Reading a minibinder's interface with a Thiothrix DUF1353 protein

A tryptophan, with its broad, flat ring, sits midway along a largely hydrophobic stretch of helix in our target, a DUF1353 domain-containing protein from Thiothrix. A 77-residue binder of three helices lies along that stretch.

Target sequence: MAKRRGVWKYRLDRIFTHQMAVAFVAPPPADGLTLMDGEFVCGHLSPDGVLTINAGYAWDGCSPKWRIGDVLIGTPDAAPDEDTGLSKTYYASLVHDILCQFEAVLTPHLPRYHIDTEFYYRLITDKFGQAKLYYGAVRVFAWARVLYPVLIGWWKRRG

Starting binder: DDEEVIKAFKNFFRDFFLLLFEFDRARRRGRRAVRRVRRKFKRLYRKYISYFKKVFSDEDVELIEEFFKEFFRILFA

In silico complex, binder last:
Amino acid sequence: MAKRRGVWKYRLDRIFTHQMAVAFVAPPPADGLTLMDGEFVCGHLSPDGVLTINAGYAWDGCSPKWRIGDVLIGTPDAAPDEDTGLSKTYYASLVHDILCQFEAVLTPHLPRYHIDTEFYYRLITDKFGQAKLYYGAVRVFAWARVLYPVLIGWWKRRG
Amino acid sequence: DDEEVIKAFKNFFRDFFLLLFEFDRARRRGRRAVRRVRRKFKRLYRKYISYFKKVFSDEDVELIEEFFKEFFRILFA
Repeated sequence: MAKRRGVWKYRLDRIFTHQMAVAFVAPPPADGLTLMDGEFVCGHLSPDGVLTINAGYAWDGCSPKWRIGDVLIGTPDAAPDEDTGLSKTYYASLVHDILCQFEAVLTPHLPRYHIDTEFYYRLITDKFGQAKLYYGAVRVFAWARVLYPVLIGWWKRRG
Repeated sequence: DDEEVIKAFKNFFRDFFLLLFEFDRARRRGRRAVRRVRRKFKRLYRKYISYFKKVFSDEDVELIEEFFKEFFRILFA
């Protein structure tokens, strides 16, 4: 059975579909974008904005923590929803993680800030009360990831 | 000096995350508290913009500013 290899917190046992709320910044190919991890077809993003995520895809939920000074920063999973038993961040983190995994392929059509905005919109759809806080956290992580190497490079060139 | 610039960026990210938690608390207290946090975010950006300009190109600073506009649109909408 084809699947994403490794040890993960969650794994899909059936196909999942998600309609993107954000618009593409440039149109993708007419056939859409197939999201491949080796031989495993993780999913597909259609020109109409339908993200399909295949059974066997796996992810860790919300992102790992990062320490800045005395503050431990991260986007931990929410408590389980009373109706479904799944955390209110379950589907939002699924969508966000696959889009982030394929950021390099997606960027000409769906840059990182749109990927993070989609995370926010899904959290709102799933009625997660701290959606804005979690959005802010993923934006700062994305920012730090891009800015930090540039800052370090600048510092090294000056020293 | 150059080491001071590195320290300023670390302080910026720390202060930014602390303001995110303050924002989350302010949402439960009401609109006056939220407006106060919005002003704190604006002051934080103004405090550190000169450090950004020392490290990043004008083009990159423009991208950073577009990032802040979208960020604030979502947070304070």

Every structure here, and every gain, loss or tie, is a computed estimate rather than a measurement. Each candidate is compared with the baseline, the best design so far, which stays in place unless a candidate beats it. Changes are always made in the binder, and the residues it touches belong to the target.

Q: L20 in helix 1 rests against target G136, and V55 in helix 2 against L151 and W154. Is L20V+V55G predicted to compromise recognition of the target?

A: Yes, severely, and no reliable complex emerges. Both changes remove hydrophobic surface, and glycine may also loosen helix 2.

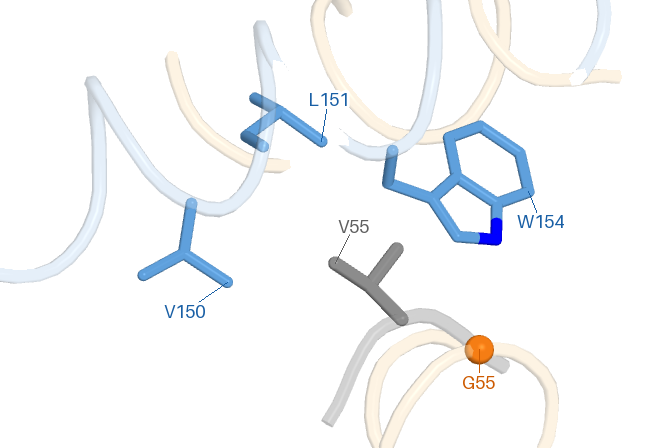
V55G, laid onto the baseline's pose, near target V150, L151 and W154, with the old side chain gray, the new orange and the target blue. Only one of the repeated predictions is pictured each time, with dashes for its possible hydrogen bonds; only those that persist from model to model count as bonds in the text.

Q: D2 touches target W154 and forms a salt bridge with R158, K10 grazes I68, and loop residue F56 meets L147 and V150. Could you tell me whether D2T+K10L+F56M improves predicted affinity?

A: No, it drops, and the binder's placement is uncertain. Trading a rigid ring for flexible methionine is one possible cause among the three changes.

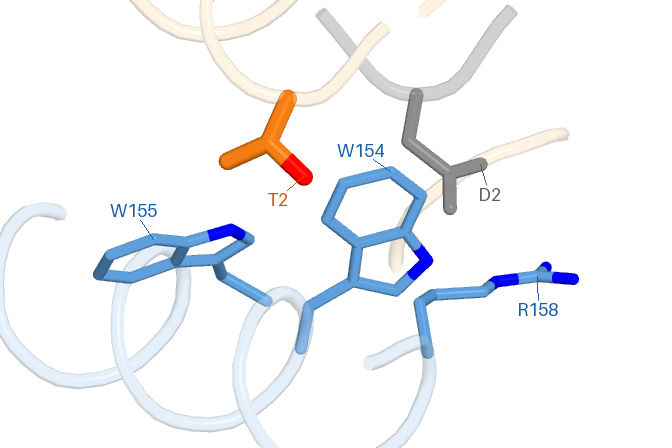
D2T beside target W154, W155 and R158.

Q: In helix 3, F68 touches target W143, the central tryptophan, while L75 touches Y135 and hydrogen-bonds to K132 through its backbone. Tell me plainly whether F68Q+L75P helps or harms modelled binding.

A: It harms it greatly, leaving no dependable pose. Glutamine is a polar replacement for an aromatic contact, and proline may distort the helix end.

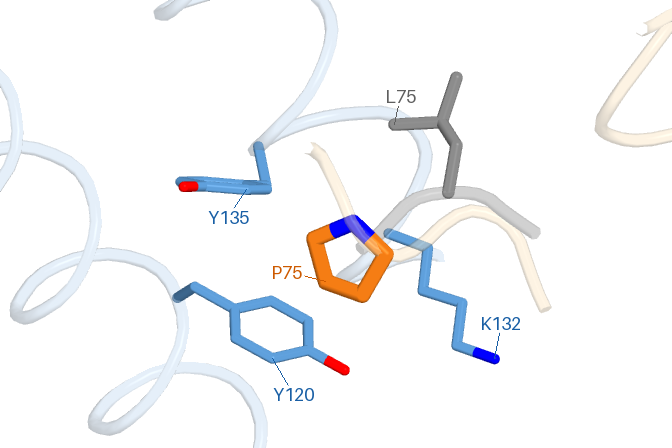
L75P beside target Y120, K132 and Y135.

Q: In helix 1, F13 meets target V140, W143, A144 and L147, and F17 meets I68, I73, A137 and V140. Would F13V+F17L be considered affinity-maturing?

A: No, it erodes predicted affinity, and docking is unresolved. Valine probably cannot span the surface F13 covers, though the changes are not tested separately.

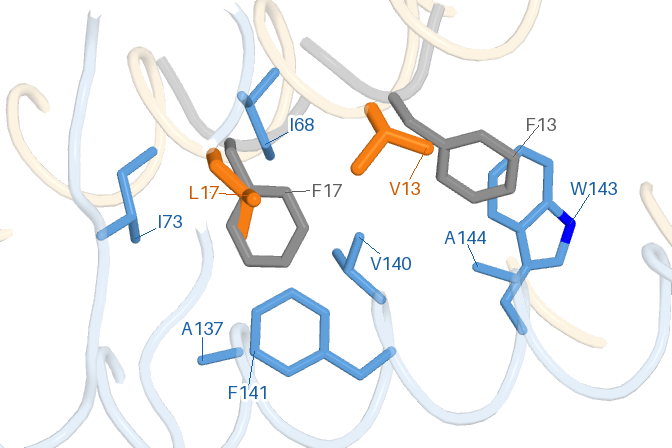
F13V and F17L among target I73, A137, V140, W143 and A144.

Q: F56 touches target L147 and V150, while I74 touches Y120 and Y135 and makes a backbone hydrogen bond to K132. Is F56L+I74V a weaker or stronger partner?

A: Much weaker, by prediction, with no settled pose. Both replacements stay hydrophobic but shrink, suggesting that reach matters at one position or both.

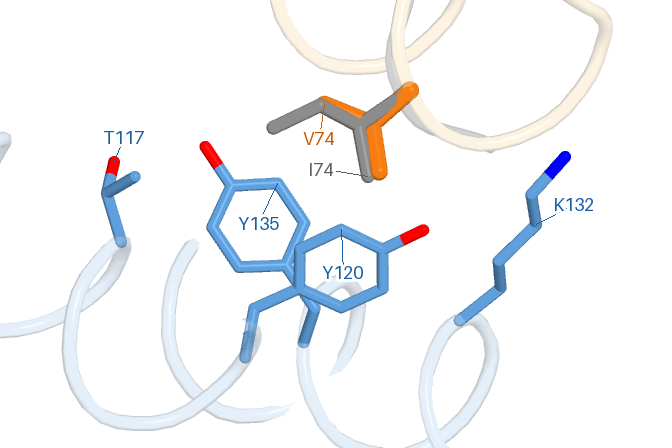
I74V near target Y120, K132 and Y135.

Q: I6 meets target L151 and W155, L18 has no lasting contact, and F67 meets R139 and W143. Is I6F+L18R+F67L expected to compromise recognition?

A: Yes, badly, and the binder cannot be placed with confidence. Losing the ring beside W143 may be costly, as may introducing a charge at 18; the blame cannot be divided.

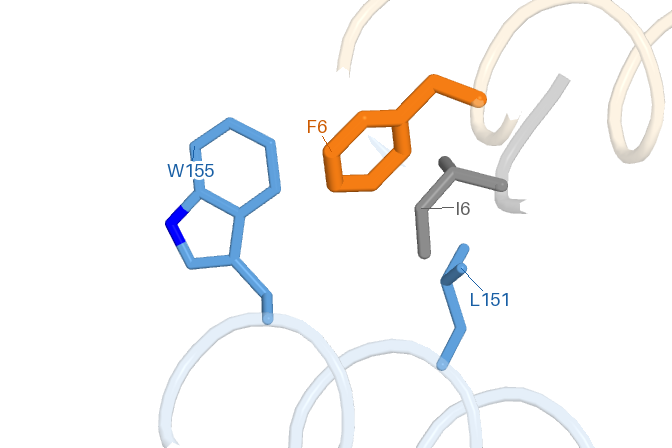
I6F beside target L151 and W155.

Q: L20 faces target G136, and its neighbour F21 touches L133. I'd like to know whether L20F+F21I improves predicted affinity.

A: No, it falls steeply, without a trustworthy complex. Glycine lets a partner helix approach closely, so leucine may fit a gap that phenylalanine crowds and valine underfills. Neither replacement is tested alone, however.

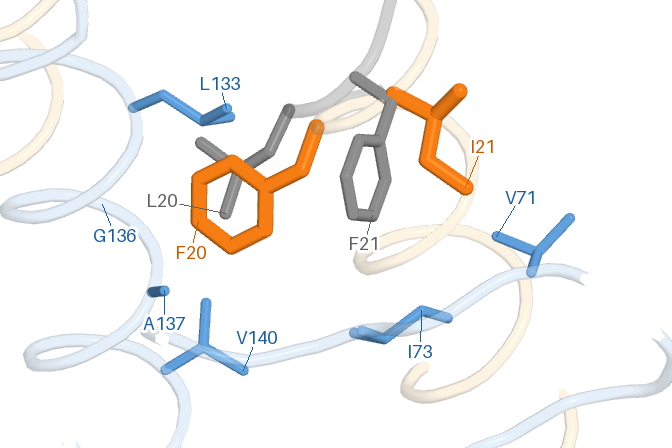
L20F and F21I near target I73, L133, G136 and A137.

Q: I6 touches target L151 and W155, F9 also touches L151, and D24 hydrogen-bonds to Q130 and lies against L133. Does I6V+F9L+D24N help or harm modelled binding?

A: It does great harm, and no clear pose remains. Smaller side chains may leave L151 poorly covered. Asparagine can still hydrogen-bond, but lacks aspartate's charge.

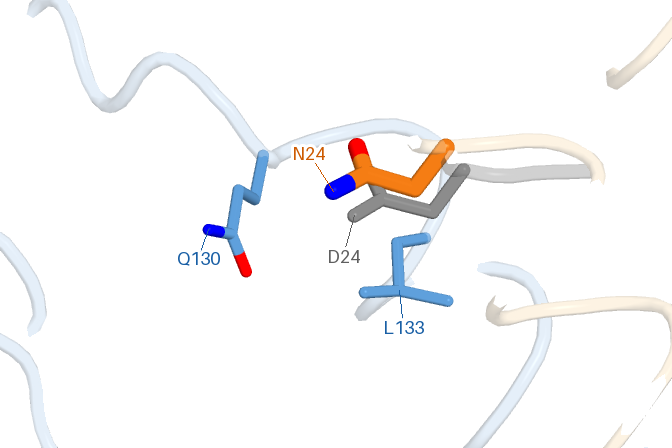
D24N beside target Q130 and L133.

Q: F9 touches target L151, and F13 covers V140, W143, A144 and L147. Would F9V+F13N count as affinity maturation?

A: No, predicted affinity erodes and the docking is unreliable. Removing both rings, and placing a polar amide against a greasy surface, plausibly weakens the middle of helix 1's grip.

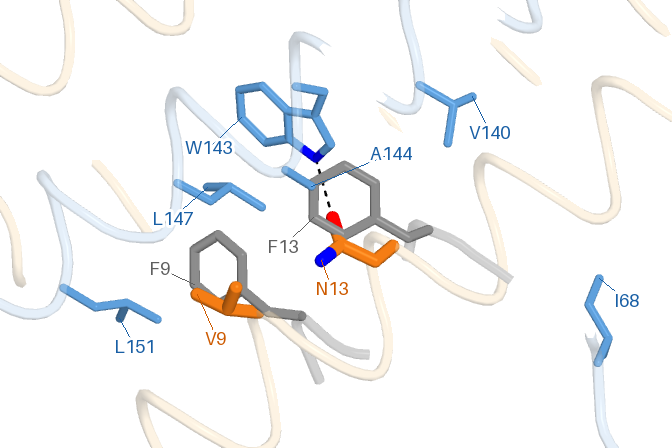
F9V and F13N near target V140, W143, A144, L147 and L151.

Q: V5 touches target W154, and F71 in helix 3 lies against G136 and R139. Is V5F+F71L a weaker or stronger partner?

A: Far weaker, it appears from the prediction, which finds no firm pose. A ring at 5 may crowd W154, or leucine may not replace F71's flat face against the target helix.

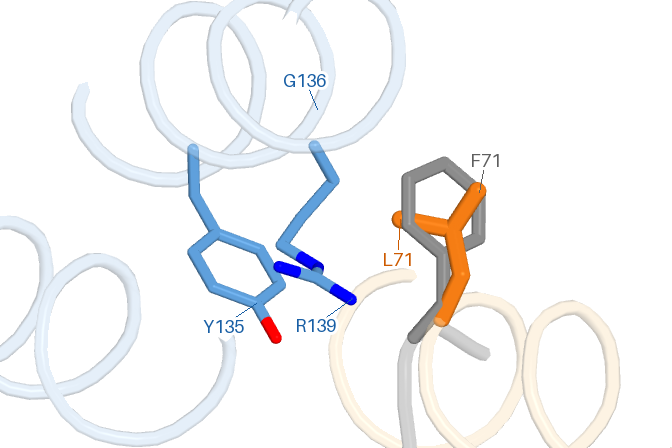
F71L near target Y135, G136 and R139.

Q: F21 touches target L133, while E70 only brushes T117 and Y135. Is F21Q+E70K predicted to compromise recognition?

A: No, recognition is essentially unaffected, and the baseline stays. Q21 just skims L133, while K70 reaches Y113. Binder F9 gains target L147 and binder R14 gains target V71, but binder F17 loses target I68 and V140. Gains may offset losses, and the ring at 21 seems dispensable in this combination.

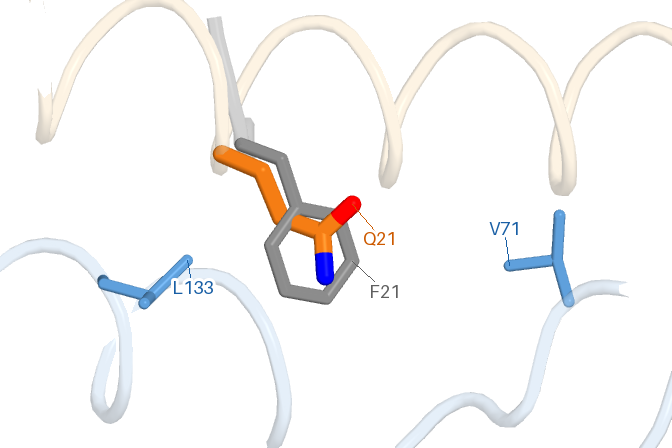
F21Q near target V71 and L133.

Q: V5 meets target W154, F67 meets R139 and W143, and F71 meets G136 and R139. Could you say whether V5F+F67L+F71M improves predicted affinity?

A: No, it drops sharply, with no credible placement. Helix 3 loses rings that can lie against arginine and tryptophan, though V5F is again an alternative explanation.

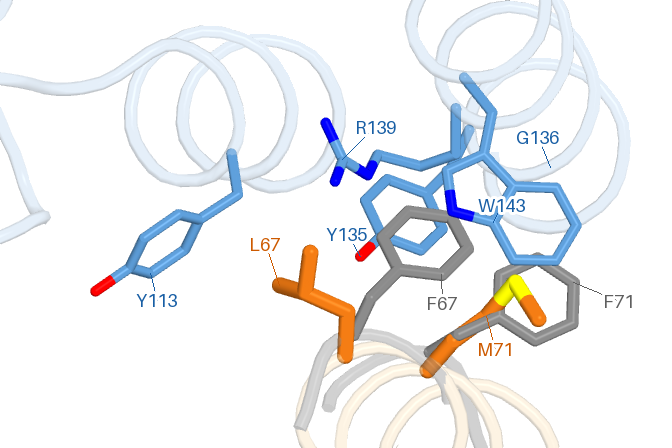
F67L and F71M, laid onto the baseline's pose, near target Y135, G136, R139 and W143.

Q: I64 in helix 3 touches target W143 and L147, and E70 grazes T117 and Y135. Plainly, does I64F+E70N help or harm modelled binding?

A: It harms it, and the pose is in doubt. Position 70 has already accepted lysine in one combination, so crowding by the larger residue at 64 is a reasonable guess.

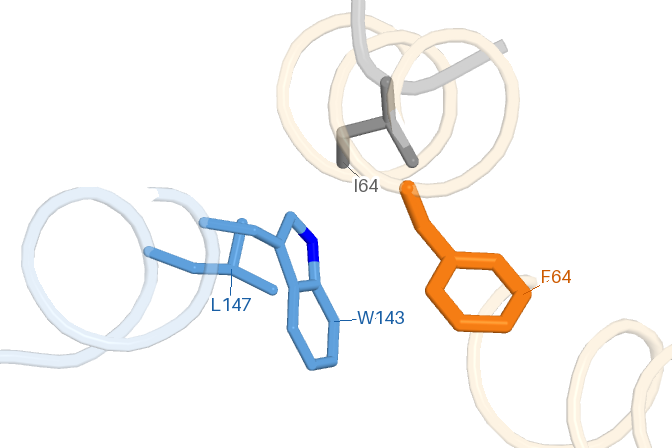
I64F beside target W143 and L147.

Q: D2 touches target W154 and pairs with R158, while I6 touches L151 and W155. Would D2A+I6F be considered affinity-maturing?

A: Yes, it matures predicted affinity and becomes the baseline. A2 keeps W154 without the salt bridge, and F6 meets Y148, L151 and I152. A broader hydrophobic contact may outweigh an exposed charge pair. I6F also appeared in a losing candidate, so its companions matter.

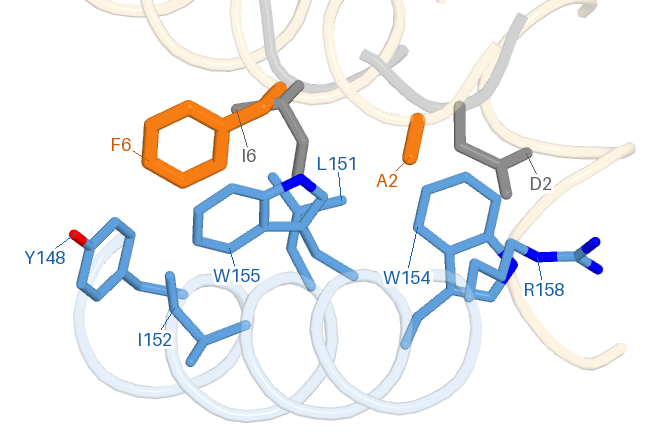
D2A and I6F near target Y148, L151, I152, W154 and R158.

Q: F12 touches target W143, V55 touches L151 and W154, and F56 touches L147 and V150. Is F12W+V55S+F56Y a weaker or stronger partner?

A: Weaker, the model suggests. W12 adds V140, but S55 scarcely reaches W154 and Y56 retains only V150. Elsewhere, binder F9, F13 and F52 gain contacts, while F6 loses target Y148 and E70 loses a hydrogen bond to target Y113. More polar side chains at 55 and 56 probably suit this hydrophobic patch poorly.

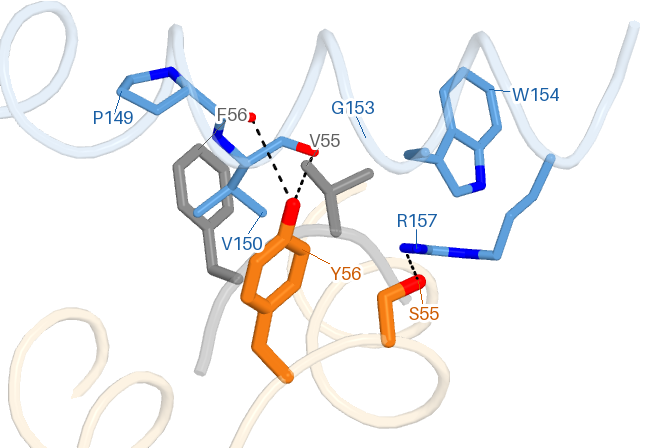
V55S and F56Y near target V150, G153 and W154, with the old binder laid onto the new pose.

Q: F12 lies against target W143, F56 against L147 and V150, and F71 against G136. Is F12W+F56L+F71V expected to compromise recognition?

A: Yes, heavily, and no convincing complex forms. Losing the rings at 56 and 71 may leave gaps that a larger ring at 12 cannot make up for.

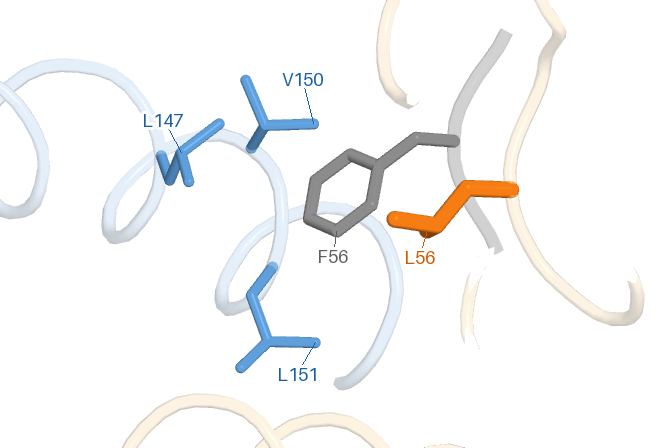
F56L, laid onto the baseline's pose, near target L147, V150 and L151.

Q: F16 touches target V140, F56 touches L147 and V150, and L75 touches Y135 and bonds to K132 through its backbone. May I ask whether F16W+F56S+L75I improves predicted affinity?

A: No, it plunges, and placement is uncertain. Serine gives up the loop's hydrophobic contact, while bulkier tryptophan or branched isoleucine could disturb the fit.

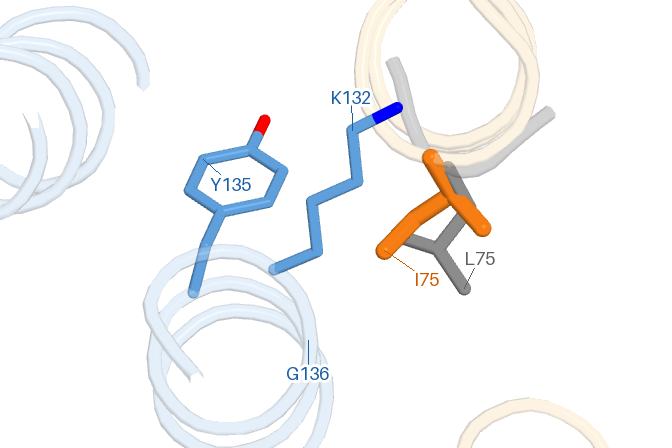
L75I near target K132, Y135 and G136.

Q: F17 now meets target W66, I73, A137 and V140, while S50 in helix 2 and D60 in helix 3 have no lasting contact. Does F17L+S50R+D60A help or harm modelled binding?

A: It helps greatly and becomes the baseline. L17 keeps those partners and adds F141, A60 reaches V150, and R50 stays clear of the target. Binder F6 trades target Y148 for W155, F56 trades target L147 for L151, F13 gains target L147, and D24 lies less closely against target Q130.

Leucine may nestle better between the target's strands and helix, and alanine removes a charge beside a hydrophobic surface. No change earns sole credit, and F17L lost earlier alongside F13V.

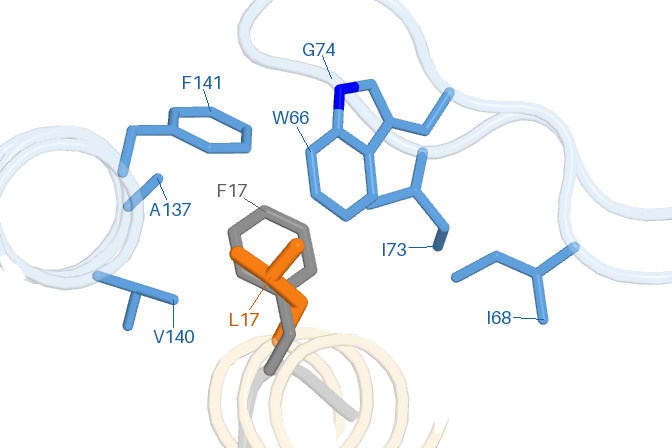
F17L among target W66, I73, A137, V140 and F141.

Q: Neither K10 nor L19, both in helix 1, now touches the target consistently. Would K10P+L19V be considered affinity-maturing?

A: No, it erodes predicted affinity. P10 brushes Y148 and V19 makes no steady contact. Binder E3, L20 and K54 gain contacts, but F9 loses target L147 and Y148, and L17 loses target A137. Proline probably disrupts the helix that positions those side chains.

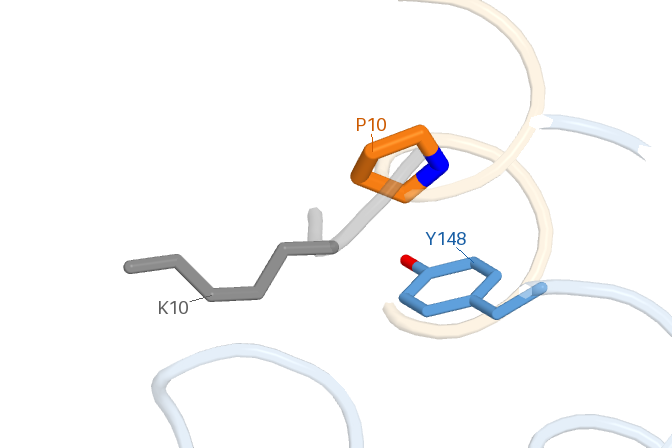
K10P near target Y148.

The best design carries D2A+I6F+F17L+S50R+D60A. It is predicted to bind far better than the start, with a confidently modelled interface.

Final binder: DAEEVFKAFKNFFRDFLLLLFEFDRARRRGRRAVRRVRRKFKRLYRKYIRYFKKVFSDEAVELIEEFFKEFFRILFA

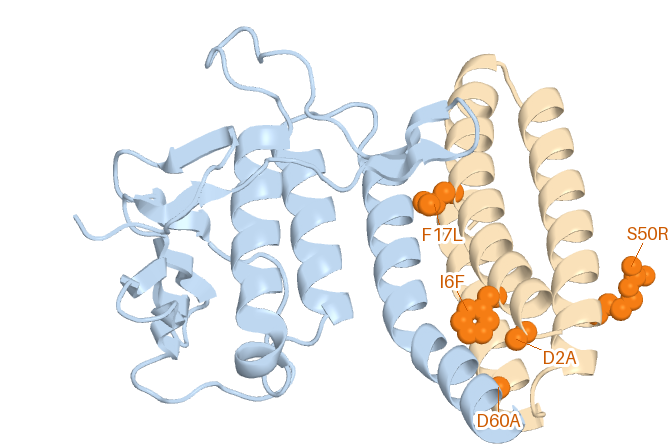
The final complex, with the target pale blue, the binder pale orange and the changed side chains as orange spheres.

The predictions favor continuous hydrophobic cover along the target's helical surface, though every candidate combines changes, so single-position preferences remain inferences. On binder helix 1, they favor phenylalanines at 6, 9 and 13 over the target stretch from V140 to W155, with small A2 and V5 against target W154. Leucine suits 17, among target W66, I73 and F141, and 20, opposite target G136. Binder D24 and R27 supply edge hydrogen bonds to target Q130 and the backbone of G129.

Further along the binder, they favor hydrophobic V55, F56 and A60 around target V150, L151 and W154. Helix 3 offers aliphatic L63 and I64 to target L147, the rings of F67 and F71 to the W143 and V140 region, E70 as a salt-bridge partner for R139, and I74 to Y135 and K132.

They disfavor polar or smaller replacements at binder 9, 13, 55, 67 and 71, extra bulk at 5, 20 and 64, and proline within helices. Every candidate that replaces F56 fares worse, whereas the salt bridge at 2 and the ring at 21 appear negotiable.